Side-chain replacements in a minibinder against Sphingomonas lysozyme

Target, a lysozyme from Sphingomonas (possibly one domain of the protein): MKRGELSPAQARAAAAGGAMSLALAAAMAISAVWEGNSLTPYHDPIGVWTVCRGETHVPMRPYTEAECDAIDRRRMTLRLQEVRELNPGIVADPLQWAAHASLANNVGRANYARSSTLRLYKQGRKREACDAIRSWRLAGGKVWQGLVLRRTGDAARLGEIELCKKGLAA

Starting design, a 75-residue minibinder: MELTDEEFAKSDDPIVQEARRMVRQLERVKREAGKQPGGKELIKLYIKYYKKHARKFKKHPRVRRYFLRKLKELE

Predicted complex (target, then binder):
């Protein structure tokens, strides 16, 4: 199916596309903070060739800043789409949508799909859904400080929970 | 005492490149999402953390002054 000209119904959906633009900008802001930014390929700790902001499924060559940014934009767009598929109502809350997408990017679609964050949001318990992001701090059964900081932030870096909570209604 | 616009745009110094990437990212956010509901709040969050990140430039005062001025302009 080819994406083409907008119908009147699609034009109304494009007015909601401002929410997508905001969510994408916010998701990329989190990615830029927490995913690193290597313009040249390197091996991650388990030997997987990696580049840009944790990319493993792109050609392994040097990239420009603009190219890594474009790759991240594509990845975060996909994560936002995955979250929207699981929770269509999230489009009403673009900053929460971005935080949910960042979580899904880090822990995986399957883990996000069964998360308290998704469940609580669908129940209308949006502040609690934001707080539930905190639970995703284990790797191999142990607390990893890098995961804790990604969720909560630190003195110099915005965390997923703070972004999520900024998206709560005033 | 700060970098010129040309020096900032053209430098291959890694510190300048990092600052340039951050400023360009914030400029994009403002351009693409700044007028949306919630966009000003997102920009404020970026600026809050970017100001704290500016401590990384303390040994590069020309870069730091330029960077902080750009944040103020985009605020």

The site combines a helical, alanine-rich stretch of the target from Gly18 to Val33 with loop residues Asn37, Arg53 and Asp154 to Leu158. Charged helical residues Glu65, Asp69, Arg73, Glu162 and Lys166 complete much of the rest. The binder engages this surface mainly with helices 2 and 3.

All structures and binding effects here are evaluated computationally, and none is measured. Each mutant is built on, and compared with, the best design so far, called the incumbent.

Mutant 1. The R20F variant is predicted to bind the target worse. Arg20, on binder helix 2, only grazes target Glu65, and phenylalanine finds no lasting partner. Binder Tyr46 gains a hydrogen bond to the backbone of target Ala25, without rescuing the design. A positive charge may suit this acidic neighbourhood better than a ring with nothing to rest on.

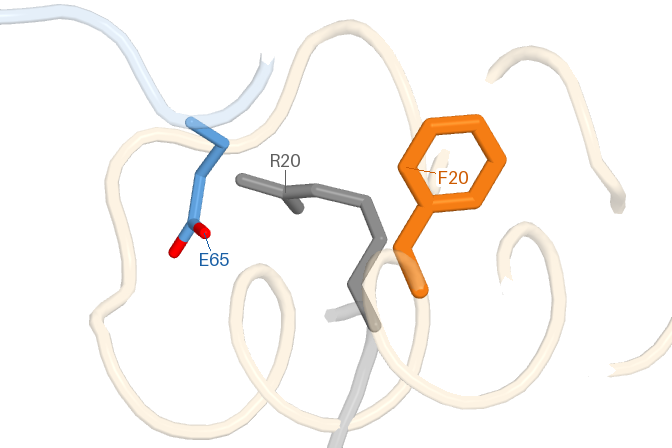
R20F near target Glu65, with the old side chain in gray, the new one in orange and target residues in blue. Only one of the repeated predictions is pictured each time, with dashes for its possible hydrogen bonds; the text follows the consensus of the predictions, so the two can differ.

Mutant 2. With Y49H, predicted binding goes down. Tyr49, on binder helix 3, lies against target Ala156, Arg157, Leu158 and Glu162 and hydrogen-bonds to Glu162. Histidine keeps that bond and adds one to the Asp154 backbone, but its packing shrinks to Arg157 and Leu158. Binder His53 picks up target Ala156, while binder Gln36, Glu41 and Leu45 lose contacts. The smaller, more polar ring probably covers the loop less well.

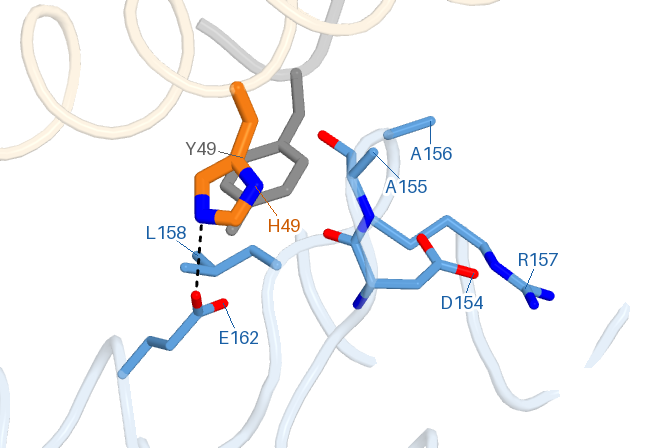
Y49H with target Asp154 to Leu158 and Glu162.

Mutant 3. Set against the incumbent, A33Y is predicted to bind far more weakly. Ala33, on binder helix 2, sits against target Leu22. With tyrosine there, the complex cannot be modelled reliably, so no new contacts can be described. A space suited to a methyl group may be too tight for an aromatic ring.

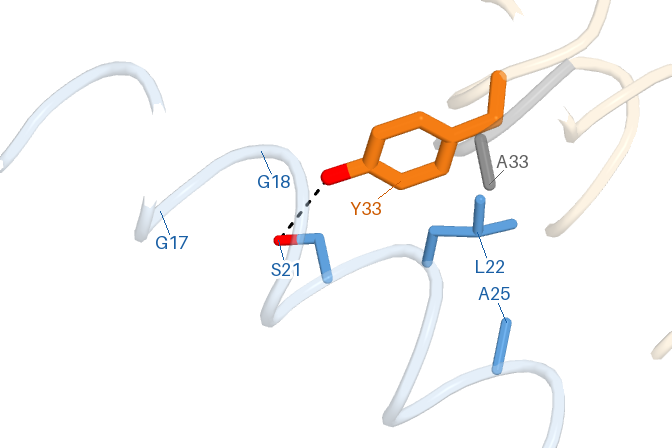
A33Y with target Gly18, Ser21, Leu22 and Ala25.

Mutant 4. Should E41Y be made, recognition of the target is expected to deteriorate sharply. Glu41, on binder helix 3, packs against target Lys166, and the tyrosine mutant has no dependable binding arrangement. The ring may fit poorly here, though the contacts cannot establish the cause.

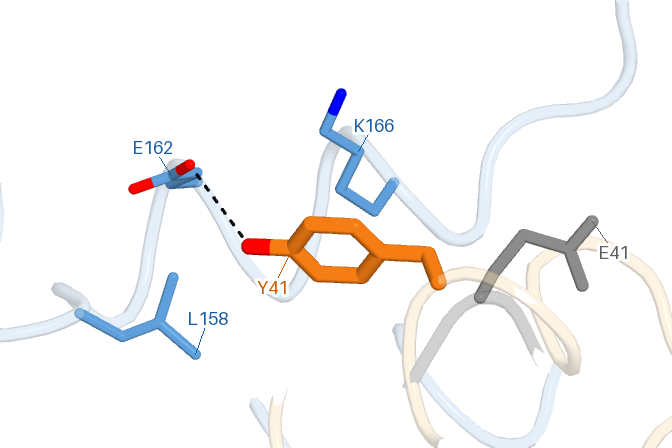
E41Y with target Leu158, Glu162 and Lys166.

Mutant 5. Predicted affinity for A33P is severely compromised. The contact of binder Ala33 with target Leu22 again gives way to an uncertain complex. Proline lacks the backbone NH needed for helical hydrogen bonding, so it may distort helix 2 where it meets the target.

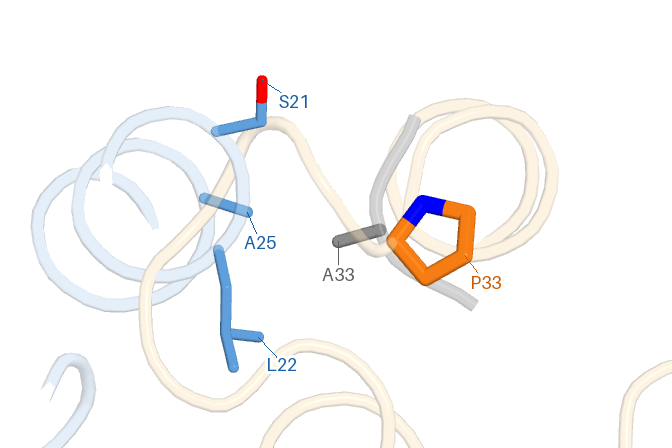
A33P laid onto the earlier design's pose, with target Ser21, Leu22 and Ala25.

Mutant 6. It would seem that E41I leaves predicted affinity higher. Isoleucine packs against target Lys166 as glutamate does, and binder Gln36 gains a hydrogen bond to the backbone of target Gly18. Glutamate makes no salt bridge here, so the useful partner may be the hydrocarbon stem of the lysine. Given the tyrosine result, a compact aliphatic group appears to suit it best. E41I is carried forward in the new incumbent.

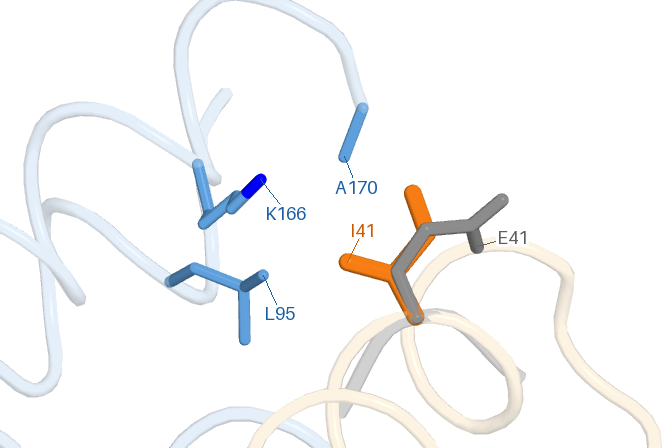
E41I with target Leu95, Lys166 and Ala170.

Mutant 7. The Y49H variant, now with Ile41 present, is predicted to bind the target far worse. In this incumbent, binder Tyr49 also reaches target Ala155. Histidine gives up that packing but keeps the rest, retains the Glu162 hydrogen bond and adds bonds to the Ala155 and Arg157 backbones. These contacts do not explain so large a drop, but they show that extra hydrogen bonds need not make a better design.

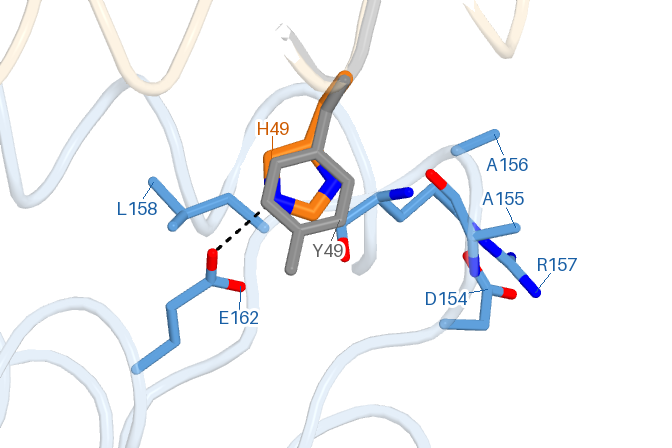
Y49H with target Asp154 to Leu158 and Glu162.

Mutant 8. With A33E, computed binding goes down steeply. Glutamate puts a longer, charged side chain where binder Ala33 meets the nonpolar target Leu22, and no trustworthy complex emerges. Together with tyrosine and proline, this suggests that the position needs a small, helix-compatible residue.

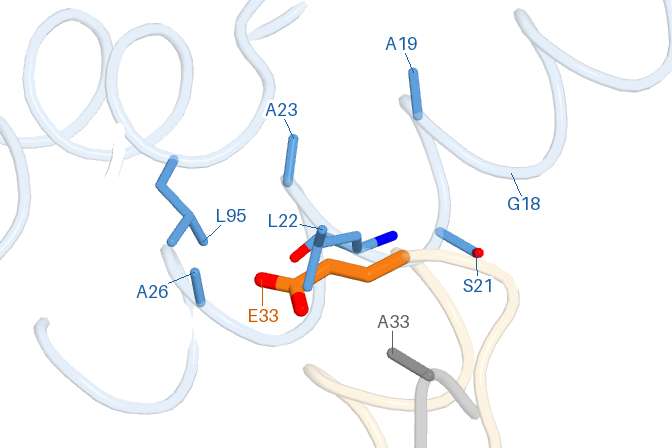
A33E laid onto the earlier design's pose, with target Gly18, Ser21, Leu22 and Ala26.

Mutant 9. Y49F is predicted to bind much more weakly than the incumbent. Removing the hydroxyl from binder Tyr49 ends its hydrogen bond to target Glu162 and its packing against Ala155 and Ala156, although the ring still touches Arg157, Leu158 and Glu162. Binder Lys48 also loses its salt bridge to Glu162. Since histidine keeps the hydrogen bond and still fares poorly, the position probably needs tyrosine's ring and hydroxyl together.

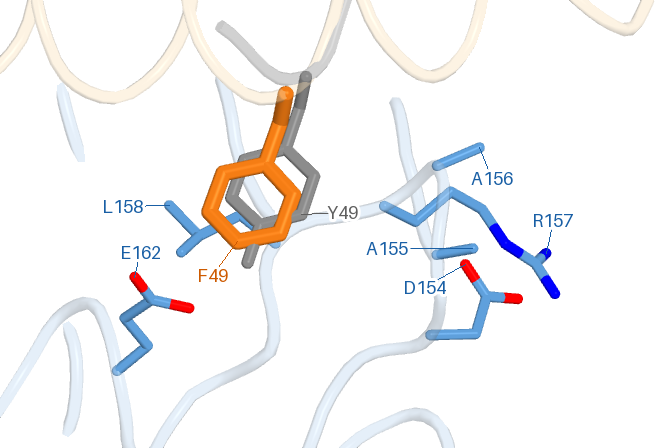
Y49F with target Asp154 to Leu158 and Glu162.

Mutant 10. Should Y46R be made, modelled recognition of the target will deteriorate greatly. Tyr46, on binder helix 3, rests against target Ala29 and Leu158, whereas the arginine mutant cannot be placed with confidence. A flexible, charged side chain is probably a poor match for these nonpolar partners.

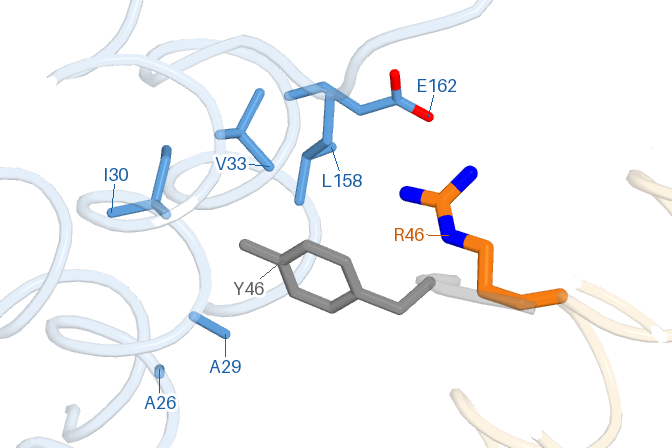
Y46R laid onto the earlier design's pose, with target Ala29, Ile30, Val33 and Leu158.

Mutant 11. Predicted affinity for R21F is greatly improved. Arg21, on binder helix 2, packs against target Asn37, and phenylalanine extends this to Ala32 and Arg53. The ring plausibly gains by covering more surface and by removing a positive charge that lies near Arg53 in the starting design. Elsewhere, binder Tyr46 gains packing with target Val33 and a hydrogen bond to the Ala29 backbone. Binder Arg24 packs against target Glu65, while binder Arg28 loses its salt bridge to target Asp69. R21F joins E41I in the incumbent.

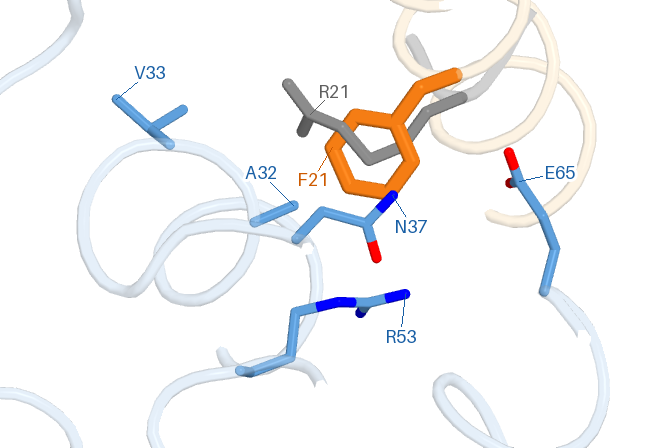
R21F with target Ala32, Val33, Asn37, Arg53 and Glu65.

Mutant 12. It would seem that F21G leaves predicted affinity far lower. Glycine keeps no steady hold on target Ala32, Asn37 or Arg53. Binder Gln25 loses target Ala32 and Asp69, and binder Arg24 stops packing against target Glu65. The salt bridge from binder Arg28 to Asp69 returns, and binder Val29 and Gln36 gain packing, but these do not compensate. Glycine is also uncharged, so the benefit of phenylalanine likely comes from the ring itself, although glycine may additionally loosen the helix.

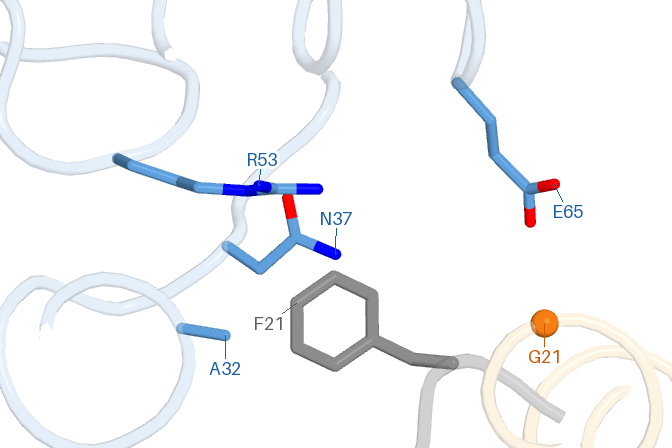
F21G with target Ala32, Asn37, Arg53 and Glu65.

Mutant 13. The Y49V variant is predicted to bind the target worse. Valine still touches target Ala156, Arg157 and Leu158, but reaches neither Ala155 nor Glu162. Binder Lys48 loses its salt bridge to Glu162, and binder Tyr46 loses target Val33. Binder His53 gains packing and a backbone hydrogen bond at target Ala156, which may soften the loss. Tyrosine again appears to span this surface best.

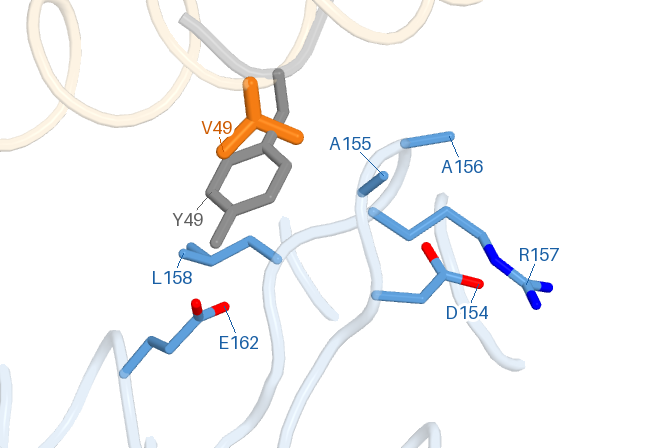
Y49V with target Asp154 to Leu158 and Glu162.

Mutant 14. With K48R, predicted binding stays about where it is. On binder helix 3, arginine preserves the salt bridge that lysine makes with target Glu162, while bringing its charge near the similarly charged target Lys166. Either basic residue seems adequate, and the incumbent keeps Lys48.

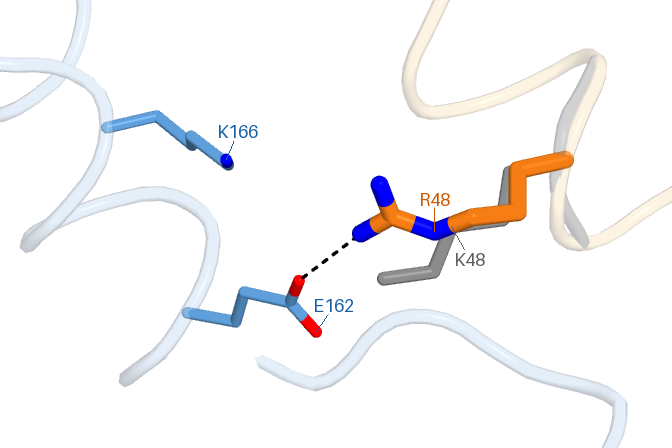
K48R with target Glu162 and Lys166.

Mutant 15. L45V and the incumbent are predicted to bind about equally. Leu45, on binder helix 3, packs against target Leu158, Glu162 and Lys166, and the shorter valine drops Glu162. Binder Arg24 also stops packing against target Glu65. Nonpolar contact with Leu158 and Lys166 appears sufficient, and Leu45 is retained.

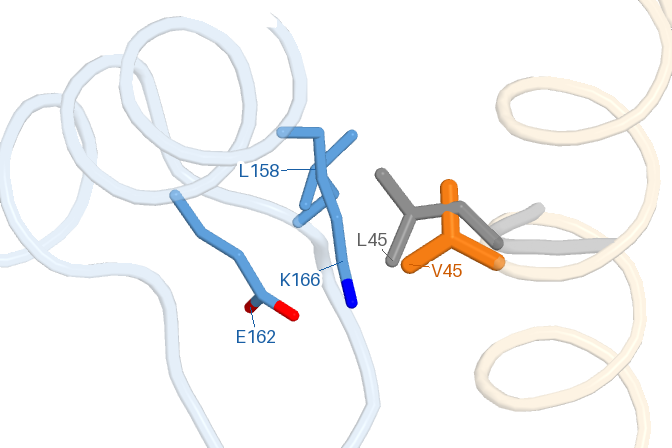
L45V with target Leu158, Glu162 and Lys166.

Mutant 16. Should L42I be made, recognition of the target is expected to continue largely unaltered. On binder helix 3, the contact shifts from target Ala26 with leucine to target Leu95 with isoleucine. Helix 2 trades contacts too: Arg28 regains its salt bridge to target Asp69, while Glu32 loses its bridge to target Arg73 and Gln25 its hydrogen bond to Asp69. The exchanges appear to balance, and Leu42 stays.

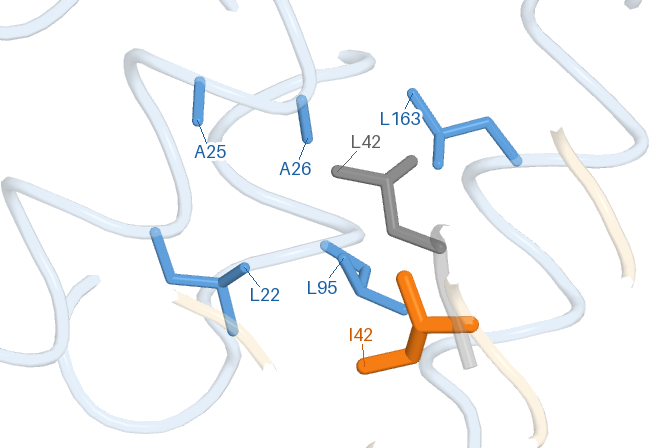
L42I with target Leu22, Ala25, Ala26 and Leu95.

Mutant 17. Predicted affinity for Y46R, now with Phe21 present, is compromised. Binder Tyr46 here packs against target Ala29, Val33 and Leu158 and hydrogen-bonds to the Ala29 and Ile30 backbones. Arginine keeps only the Ala29 packing, with binder Leu42 gaining target Ala25. The loss is milder than in mutant 10, perhaps because Phe21 helps hold the complex together, but both results favor tyrosine.

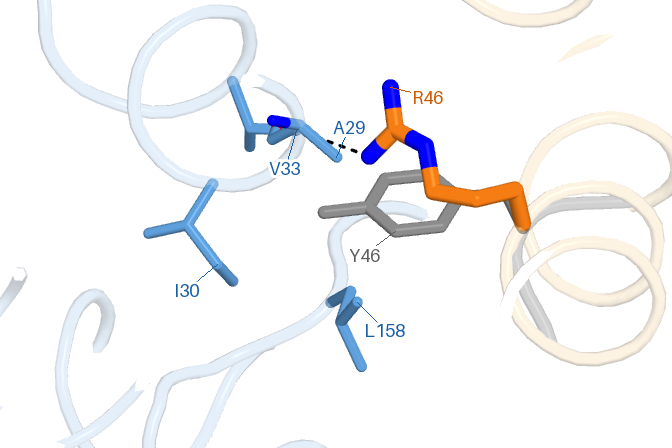
Y46R with target Ala29, Ile30, Val33 and Leu158.

The best design overall is R21F+E41I. It has a confidently modelled interface and is predicted to bind far better than the starting design.

Final sequence: MELTDEEFAKSDDPIVQEARFMVRQLERVKREAGKQPGGKILIKLYIKYYKKHARKFKKHPRVRRYFLRKLKELE

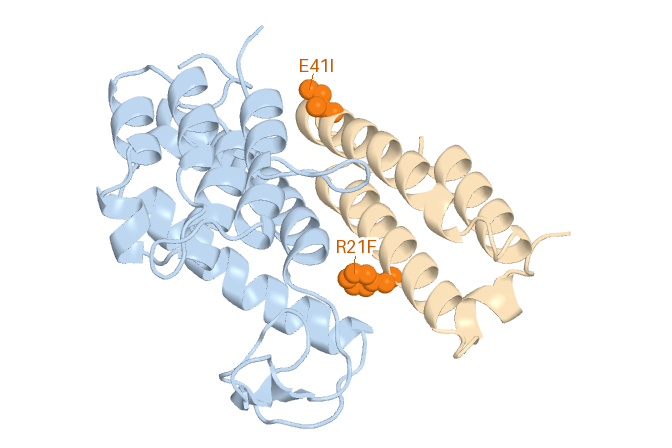
The final complex, with the target in pale blue, the binder in pale orange and the side chains that differ from the start as orange spheres.

For this target, the predictions favor an interface carried by aromatic residues at binder positions 21, 46 and 49. Phe21 covers target Ala32, Asn37 and Arg53. Tyr46 pairs nonpolar packing with backbone hydrogen bonds along the target's alanine-rich helix. Tyr49 spans target Ala155 to Leu158 and hydrogen-bonds to Glu162, a role that histidine, phenylalanine and valine do not fill as well.

Around these, the predictions favor alanine at binder position 33, against target Leu22, and isoleucine at 41, against target Lys166. There is more latitude at 42 (leucine or isoleucine), 45 (leucine or valine) and 48 (lysine or arginine, facing target Glu162). They argue against bulk, charge or proline at 33, tyrosine at 41, arginine at 46 and glycine at 21. They also disfavor phenylalanine at 20, so a ring appears to help only where the target offers a surface that fits it.